A protein surface that mixes nonpolar side chains with charged ones poses a double problem. A binder has to shield the nonpolar groups from water while leaving each charge either solvated or paired. The site considered here was such a surface, on integration host factor subunit beta from Fibrobacterota. All structures and effects on binding described below were computed, and none was measured.

The target sequence was: MAVNTGNITKKEIVEEIASRTGLTQVDTKVIIECFLDSVARALADGNNIEIRGFGRFKVRHRKARTARNPRTGEPVSVEAGVKPIFEASRELKKFLNELAVQQGVILEPIEEDG

The starting design, a helical minibinder of 78 residues, was: SEINKLLDSGQSKSEFIRLLRKLIRIAERRGNERAASILRRLLKAVKNAPEDDSELYILVFVIAFTLYRIIENEEDDQ

Here is the predicted structure of the unmutated complex.
């Protein structure tokens, strides 16, 4: 039996959420798109978004620095930048590990109390 | 803010019901009938859900958070 490990699209997520919540697909799509925009705008403003039981969206800042052009060896300025990241909660990690054990992907749950 | 309070308490069915009722009243006061309709459908979904349907409660939180931001931004447009 082939296992499909392809990407899940926004459209597929919208269909699943609409089915589970009783919302229309149109309303669900608008909400999901607005949520993603809200995350992007909050991160641009320097805020974090924490969703309890799920995780935290945040940015990591990189300082401006001087590097070398790997082709020529000459100095080049690298501008300061931002990197958006997601940090899963302990609850989400436990959930994913428990589901993976249930489905036979891994044999034992990962302990988080370390 | 009120959303932060709901984040802290938003793991129980009863707290989500309270949140959704509050947001419905806010949406109605601001004349946003589309948001109110969506929130009422979410309220029905939460009321019919088992206590342990954690995936549903995360989805409800995300949707409620998003609608709260939309409703809040409408006031700022005035």
């Amino acid at each position: 039996m082939a296992v499909n490990t392809g990407n899940i699209t926004k459209k597929e997520i919208v269909e699943e959420i609409a089915s589970r919540t009783g919302l229309t697909q149109v309303d669900t799509k608008v909400i999901i798109e607005c949520f993603l925009d809200s995350v992007a705008r909050a991160l641009a403003d320097g805020n974090n978004i924490e969703i309890r039981g799920f995780g935290r969206f945040k940015v990591r800042h990189r300082k401006a620095r001087t590097a070398r052009n790997p082709r020529t060896g000459e100095p080049v300025s690298v501008e300061a930048g931002v990197k958006p990241i997601f940090e899963a909660s302990r609850e989400l990690k436990k959930f994913l590990n428990e589901l993976a054990v249930q489905q036979g992907v891994i044999l034992e749950p990962i302990e988080e109390d370390g | 803010s009120e959303i932060n309070k709901l984040l802290d308490s938003g793991q129980s069915k009863s707290e989500f019901i309270r949140l959704l009722r509050k947001l419905i009243r806010i949406a109605e006061r601001r004349g946003n009938e589309r948001a109110a309709s969506i929130l009422r459908r979410l309220l029905k979904a939460v009321k019919n859900a088992p206590e342990d349907d954690s995936e549903l409660y995360i989805l409800v939180f995300v949707i409620a958070f998003t609608l709260y931001r939309i409703i809040e931004n409408e006031e700022d447009d005035q």

This design could not be placed on the target with confidence. Each variant was made from the best design so far and compared with it, and mutations were carried forward only where stated.

The variant R34I+R41L+F61D ranked lower than the starting design. It replaced two arginines in binder helix 3 with nonpolar residues and an aromatic ring in helix 4 with a carboxylate. Neither design had a reliable binding geometry, so the decline could not be traced to a contact or to any one mutation.

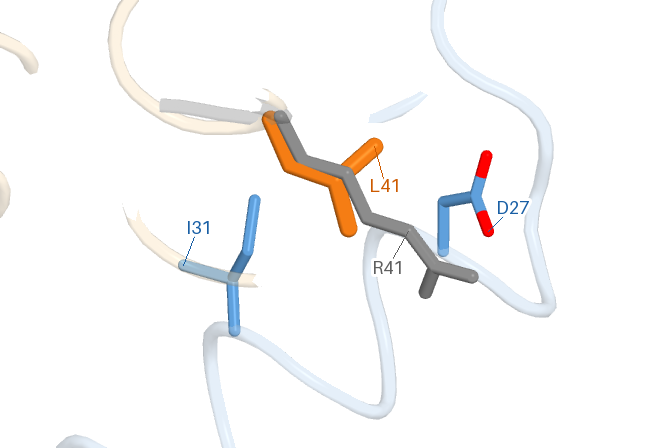
Binder mutation R41L is shown with the earlier binder overlaid on the new pose, the old side chain in gray, the new one in orange, and target Asp27 and Ile31 in blue. Dashes in these pictures mark polar contacts in a single prediction; the text counts only contacts that most of the models share.

R41K was inferior by the score. The mutation kept the positive charge at this helix 3 position but exchanged a guanidinium group for an amine. The binder's placement remained uncertain, leaving no structural explanation.

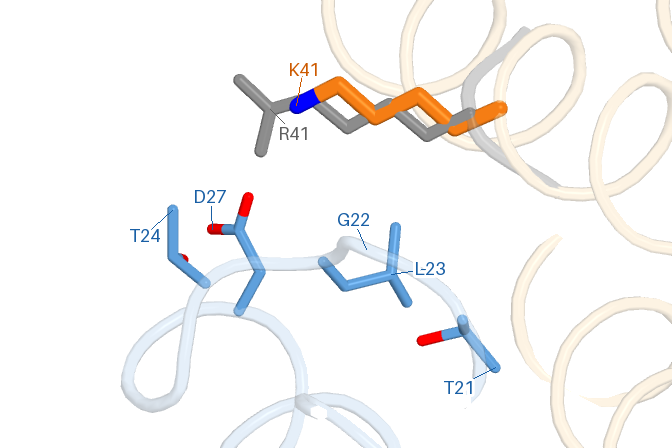
Binder mutation R41K is shown with target Thr21, Gly22, Leu23, Thr24 and Asp27.

With L7Q+L42M+T66Q, predicted binding was reduced. Polar glutamines entered binder helices 1 and 4, and a flexible methionine replaced a leucine in helix 3. Again no dependable complex emerged, and the three effects could not be separated.

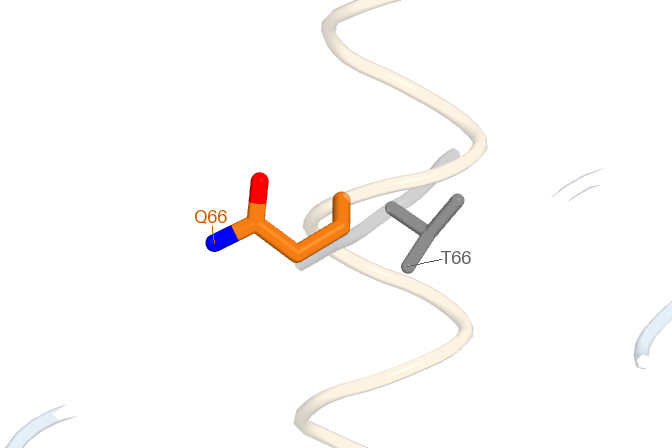
Binder mutation T66Q is shown with the earlier binder overlaid on the new pose and no target residue near enough to draw.

E55S, in binder helix 4, was predicted to be neutral. No contact could be assigned to Glu55 in the starting design, whereas Ser55 formed a hydrogen bond to target Arg20. That polar contact did not come with a better ranking, and the glutamate stayed.

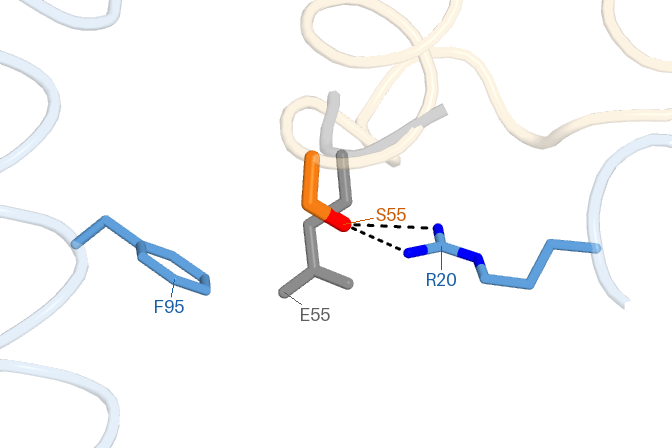
Binder mutation E55S is shown with target Arg20 and Phe95.

L59I ranked far higher and became the best design so far. The Leu59 binder had lacked a well-defined position, but Ile59, in helix 4, rested against target Ile17. Leucine and isoleucine are nonpolar isomers that differ in where they branch, so the gain probably arose from shape. Branching nearer the backbone may have let the helix seat better against the target.

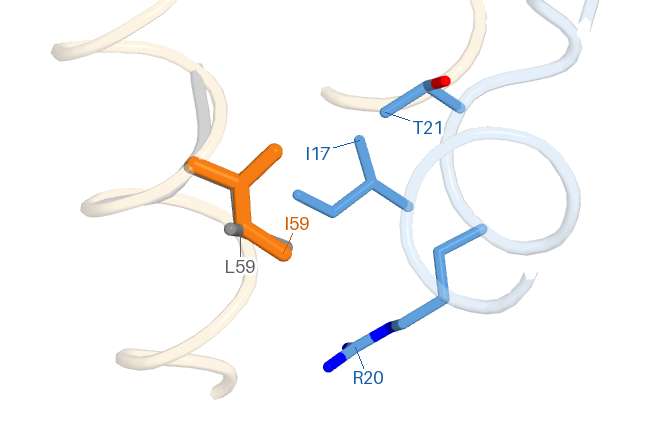
Binder mutation L59I is shown with target Ile17, Arg20 and Thr21.

V62I, about one turn further along helix 4, was predicted to be deleterious. Binder Val62 lay against target Phe35, and the isoleucine kept that contact while also reaching target Ile51. The wider contact brought no benefit, and the interactions did not reveal why the variant fell behind.

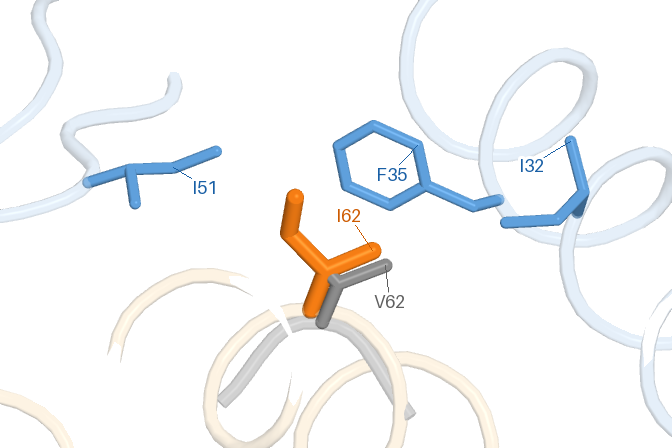
Binder mutation V62I is shown with target Ile32, Phe35 and Ile51.

For D53E, predicted binding was greatly reduced. Asp53, in the binder loop before helix 4, formed a salt bridge with target Arg20, and so did Glu53. The pairing alone therefore did not explain the loss. One possibility was that the extra methylene group made the bridge more costly to hold, by adding flexibility or displacing the loop.

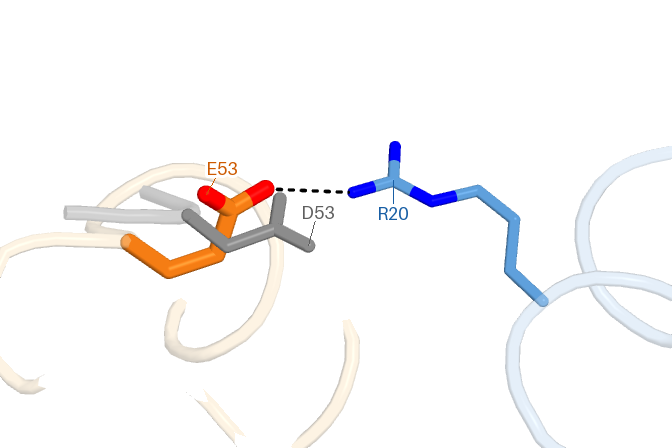
Binder mutation D53E is shown with target Arg20.

G10A was superior by the score and was carried forward with L59I. Gly10, in the loop after binder helix 1, had no persistent contact with the target, and Ala10 only grazed target Arg52. So slight a contact seemed insufficient to explain the gain. Alanine allows fewer backbone conformations than glycine and may have steadied the loop.

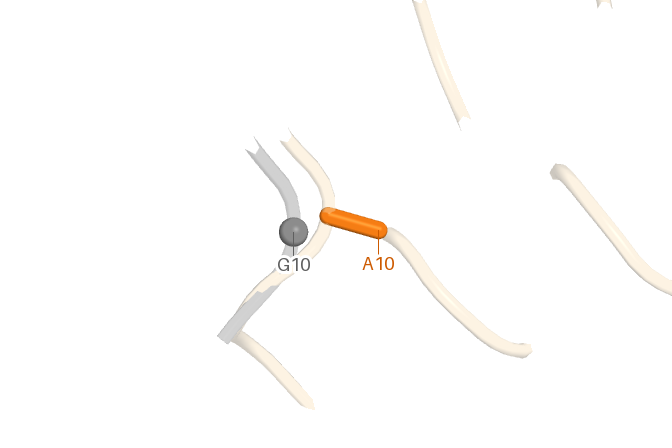
Binder mutation G10A is shown with no target residue near enough to draw.

V62I, now made on the design containing Ala10, left predicted binding essentially unchanged. Both valine and isoleucine contacted target Phe35, and the earlier reach to target Ile51 was absent. The effect of this mutation thus appeared to depend on its background, although the larger side chain helped in neither case.

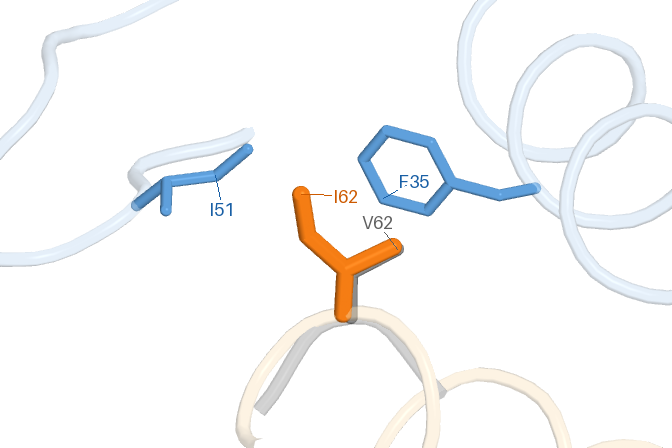
Binder mutation V62I is shown with target Phe35 and Ile51.

The combination S9Q+L56M+V62T ranked lower. In binder helix 1, Gln9 brushed target Arg52 just as Ser9 had. In helix 4, Leu56 had lightly touched target Arg20 and Thr21, whereas Met56 lay more firmly on Arg20 alone. Binder Thr62 retained the valine's contact with target Phe35. Placing a hydroxyl group beside that aromatic ring may have carried a desolvation cost, but V62T was not examined by itself.

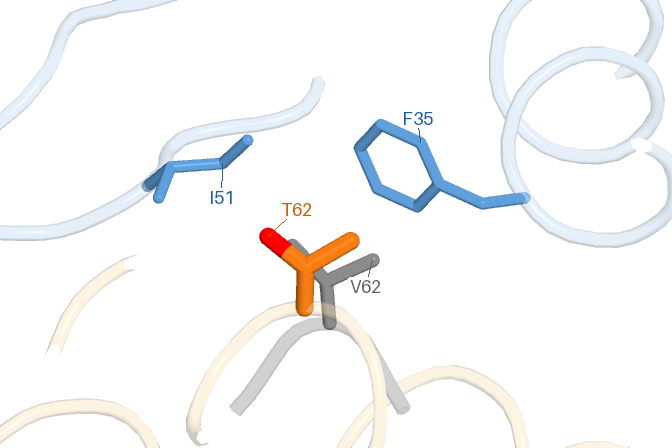
Binder mutation V62T is shown with target Phe35 and Ile51.

Q11K was predicted to be tolerated, with no gain. Gln11, in a binder loop, lay against target Arg52. Lys11 preserved the packing but brought its positive charge close to that of the arginine. Any repulsion was apparently small or offset, perhaps because water screened the two flexible side chains.

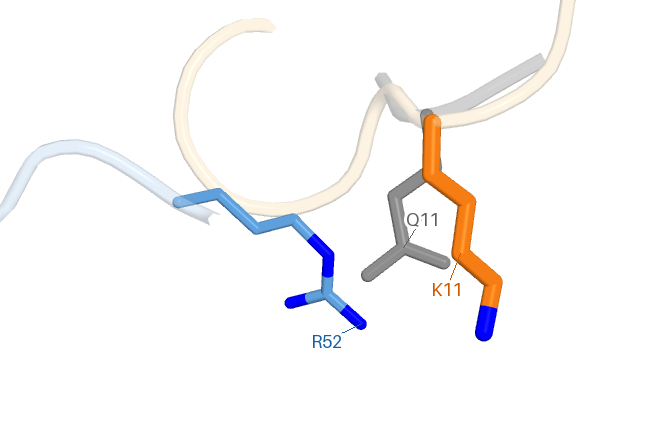
Binder mutation Q11K is shown with target Arg52.

I63L, in helix 4, was predicted to be severely damaging. Both isomers contacted target Ile31, but the interactions of binder helix 3 changed. Binder Leu42 gained a contact with target Leu23, while binder Arg41 lost its hydrogen bond to the backbone of target Gly22. This suggested that moving one branch point had shifted the neighboring helix on the target, at a cost that the added packing did not repay.

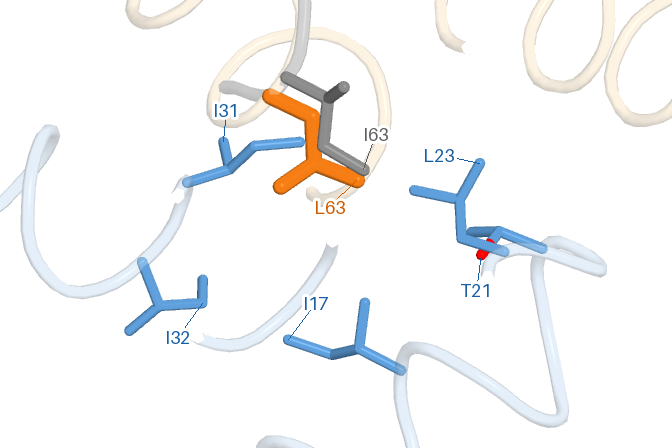
Binder mutation I63L is shown with target Ile17, Thr21, Leu23, Ile31 and Ile32.

With S9T+S54Y+E75P, predicted binding was improved, and all three mutations were retained. Ser54, at the start of binder helix 4, had made no lasting contact. Tyr54 formed a hydrogen bond to the backbone of target Gly53 and packed against that residue and target Leu92 and Phe95. Binder Thr9 merely skimmed target Arg52, as the serine had, and loop position 75 engaged the target as neither glutamate nor proline. The tyrosine was the likeliest contributor, since it can both cover nonpolar surface and satisfy a backbone polar group, but no variant isolated it.

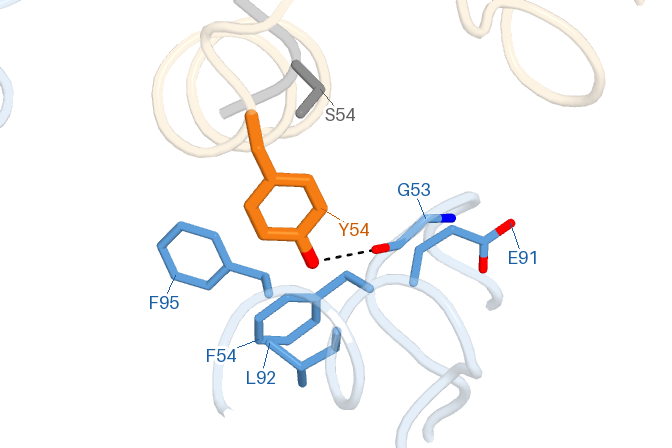
Binder mutation S54Y is shown with target Gly53, Phe54, Glu91, Leu92 and Phe95.

R34W+L42M+L67M ranked about level with the best design so far. In binder helix 3, the salt bridge from Arg34 to target Asp27 gave way to a hydrogen bond from Trp34, which also lay against target Asp27 and Val30. Binder Met42 kept the leucine's contact with target Thr21 and added target Leu23. In helix 4, Met67 met target Ile31 as Leu67 had. The extra packing may have balanced the lost ion pair, or each mutation may simply have mattered little.

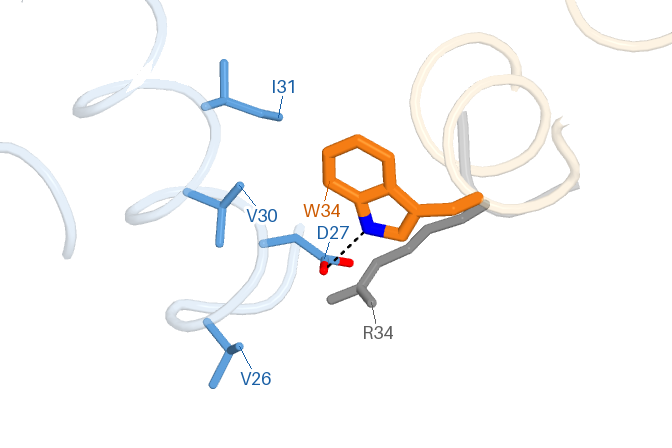
Binder mutation R34W is shown with target Val26, Asp27, Val30 and Ile31.

E33R+I58V+F61M was predicted to be advantageous and became the best design so far. Position 33, in binder helix 3, had no stable target contact before or after. In helix 4, Val58 kept the isoleucine's contact with target Phe54, and Met61 reached target Arg52 as well as Ile51, which Phe61 had already touched. Elsewhere, binder Phe65 gained contacts with target Ile49 and Ile51, while binder Tyr54 stopped packing against target Gly53. Smaller or more flexible side chains at 58 and 61 may have let Phe65 settle onto the target strand, although the three mutations were only assessed together.

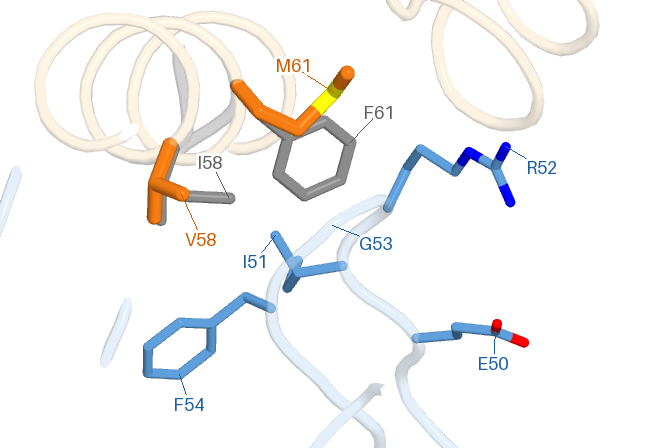
Binder mutations I58V+F61M are shown with target Glu50, Ile51, Arg52, Gly53 and Phe54.

P50E left predicted binding about the same. Neither proline nor glutamate at this binder loop position interacted consistently with the target, which fitted the indifference to both a new charge and a freer backbone.

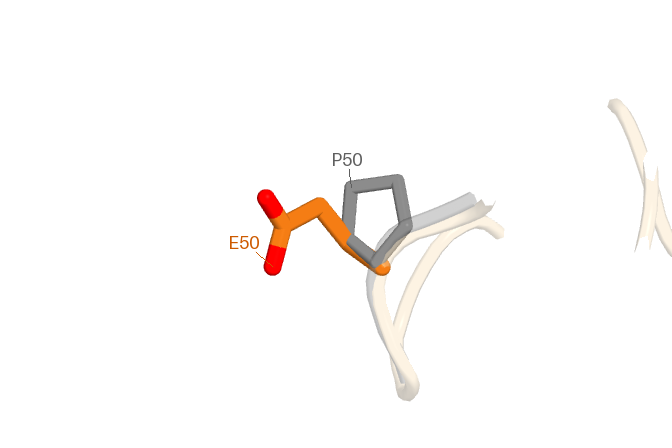
Binder mutation P50E is shown with no target residue near enough to draw.

D8R, a charge reversal in binder helix 1, was predicted to be neutral. Asp8 and Arg8 each made only marginal contact with target Arg52, probably too little for the sign of the charge to matter. Binder Met61 also lost its contact with target Ile51, without an evident penalty.

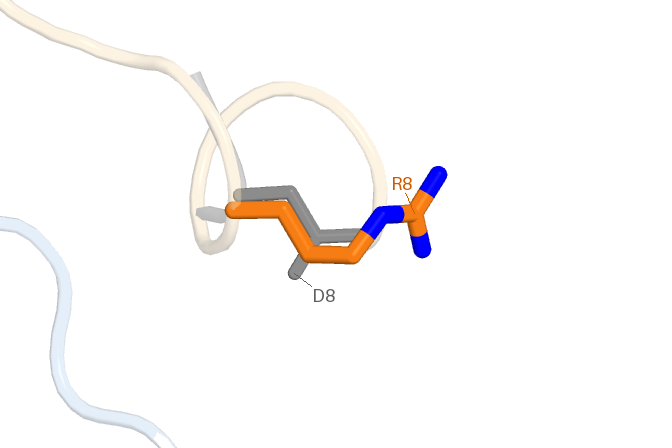
Binder mutation D8R is shown with no target residue near enough to draw.

The best design overall carried S9T+G10A+E33R+S54Y+I58V+L59I+F61M+E75P. It ranked far higher than the starting design, and its interface was predicted with confidence.

Its sequence was: SEINKLLDTAQSKSEFIRLLRKLIRIAERRGNRRAASILRRLLKAVKNAPEDDYELYVIVMVIAFTLYRIIENEPDDQ

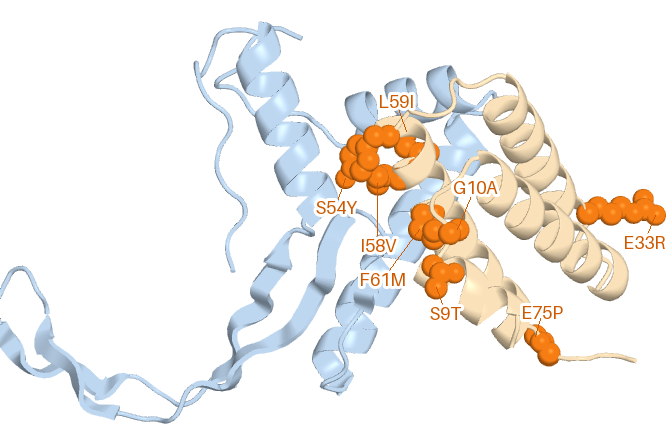
The whole final complex is shown with the target in pale blue, the binder in pale orange, and the side chains that differ from the start as orange spheres.

Taken together, the predictions favored a binder that laid the nonpolar face of helix 4 across the target's hydrophobic residues. Binder Ile59 met target Ile17, binder Ile63 and Leu67 met target Ile31, and binder Val62 met target Phe35. Binder Thr66 spanned target Ile31, Cys34 and Phe35, with binder Ile70 also on Cys34. Toward the target's strands, binder Val58 covered target Phe54, binder Met61 covered target Ile51 and Arg52, and binder Phe65 covered target Phe35, Ile49 and Ile51. The clearest preferences were for isoleucine over leucine at binder positions 59 and 63, with valine sufficient at 62. Tyrosine at 54, which lay on target Glu91, Leu92 and Phe95 and hydrogen bonded to the Gly53 backbone, was favored only as part of a combination, as were valine at 58 and methionine at 61.

Around this core, the favored design paired the target's polar groups. Binder Asp53 and Glu55 formed salt bridges with target Arg20, and the shorter acid was strongly preferred at 53. From helix 3, binder Arg41 hydrogen bonded to the backbone of target Gly22, and binder Arg34 paired with target Asp27, although that bridge appeared replaceable. Binder Ile38 added packing on target Leu23, Asp27 and Ile31, as did binder Leu42 and Ala45 on target Thr21. At the edge of the site, alanine was preferred to glycine at binder position 10. Changing the charge at binder positions 8, 11 or 50 offered no predicted benefit, and added contact was not reliably rewarded. The changes the predictions most clearly advised against were ones that looked conservative: leucine at 59 or 63, and glutamate at 53.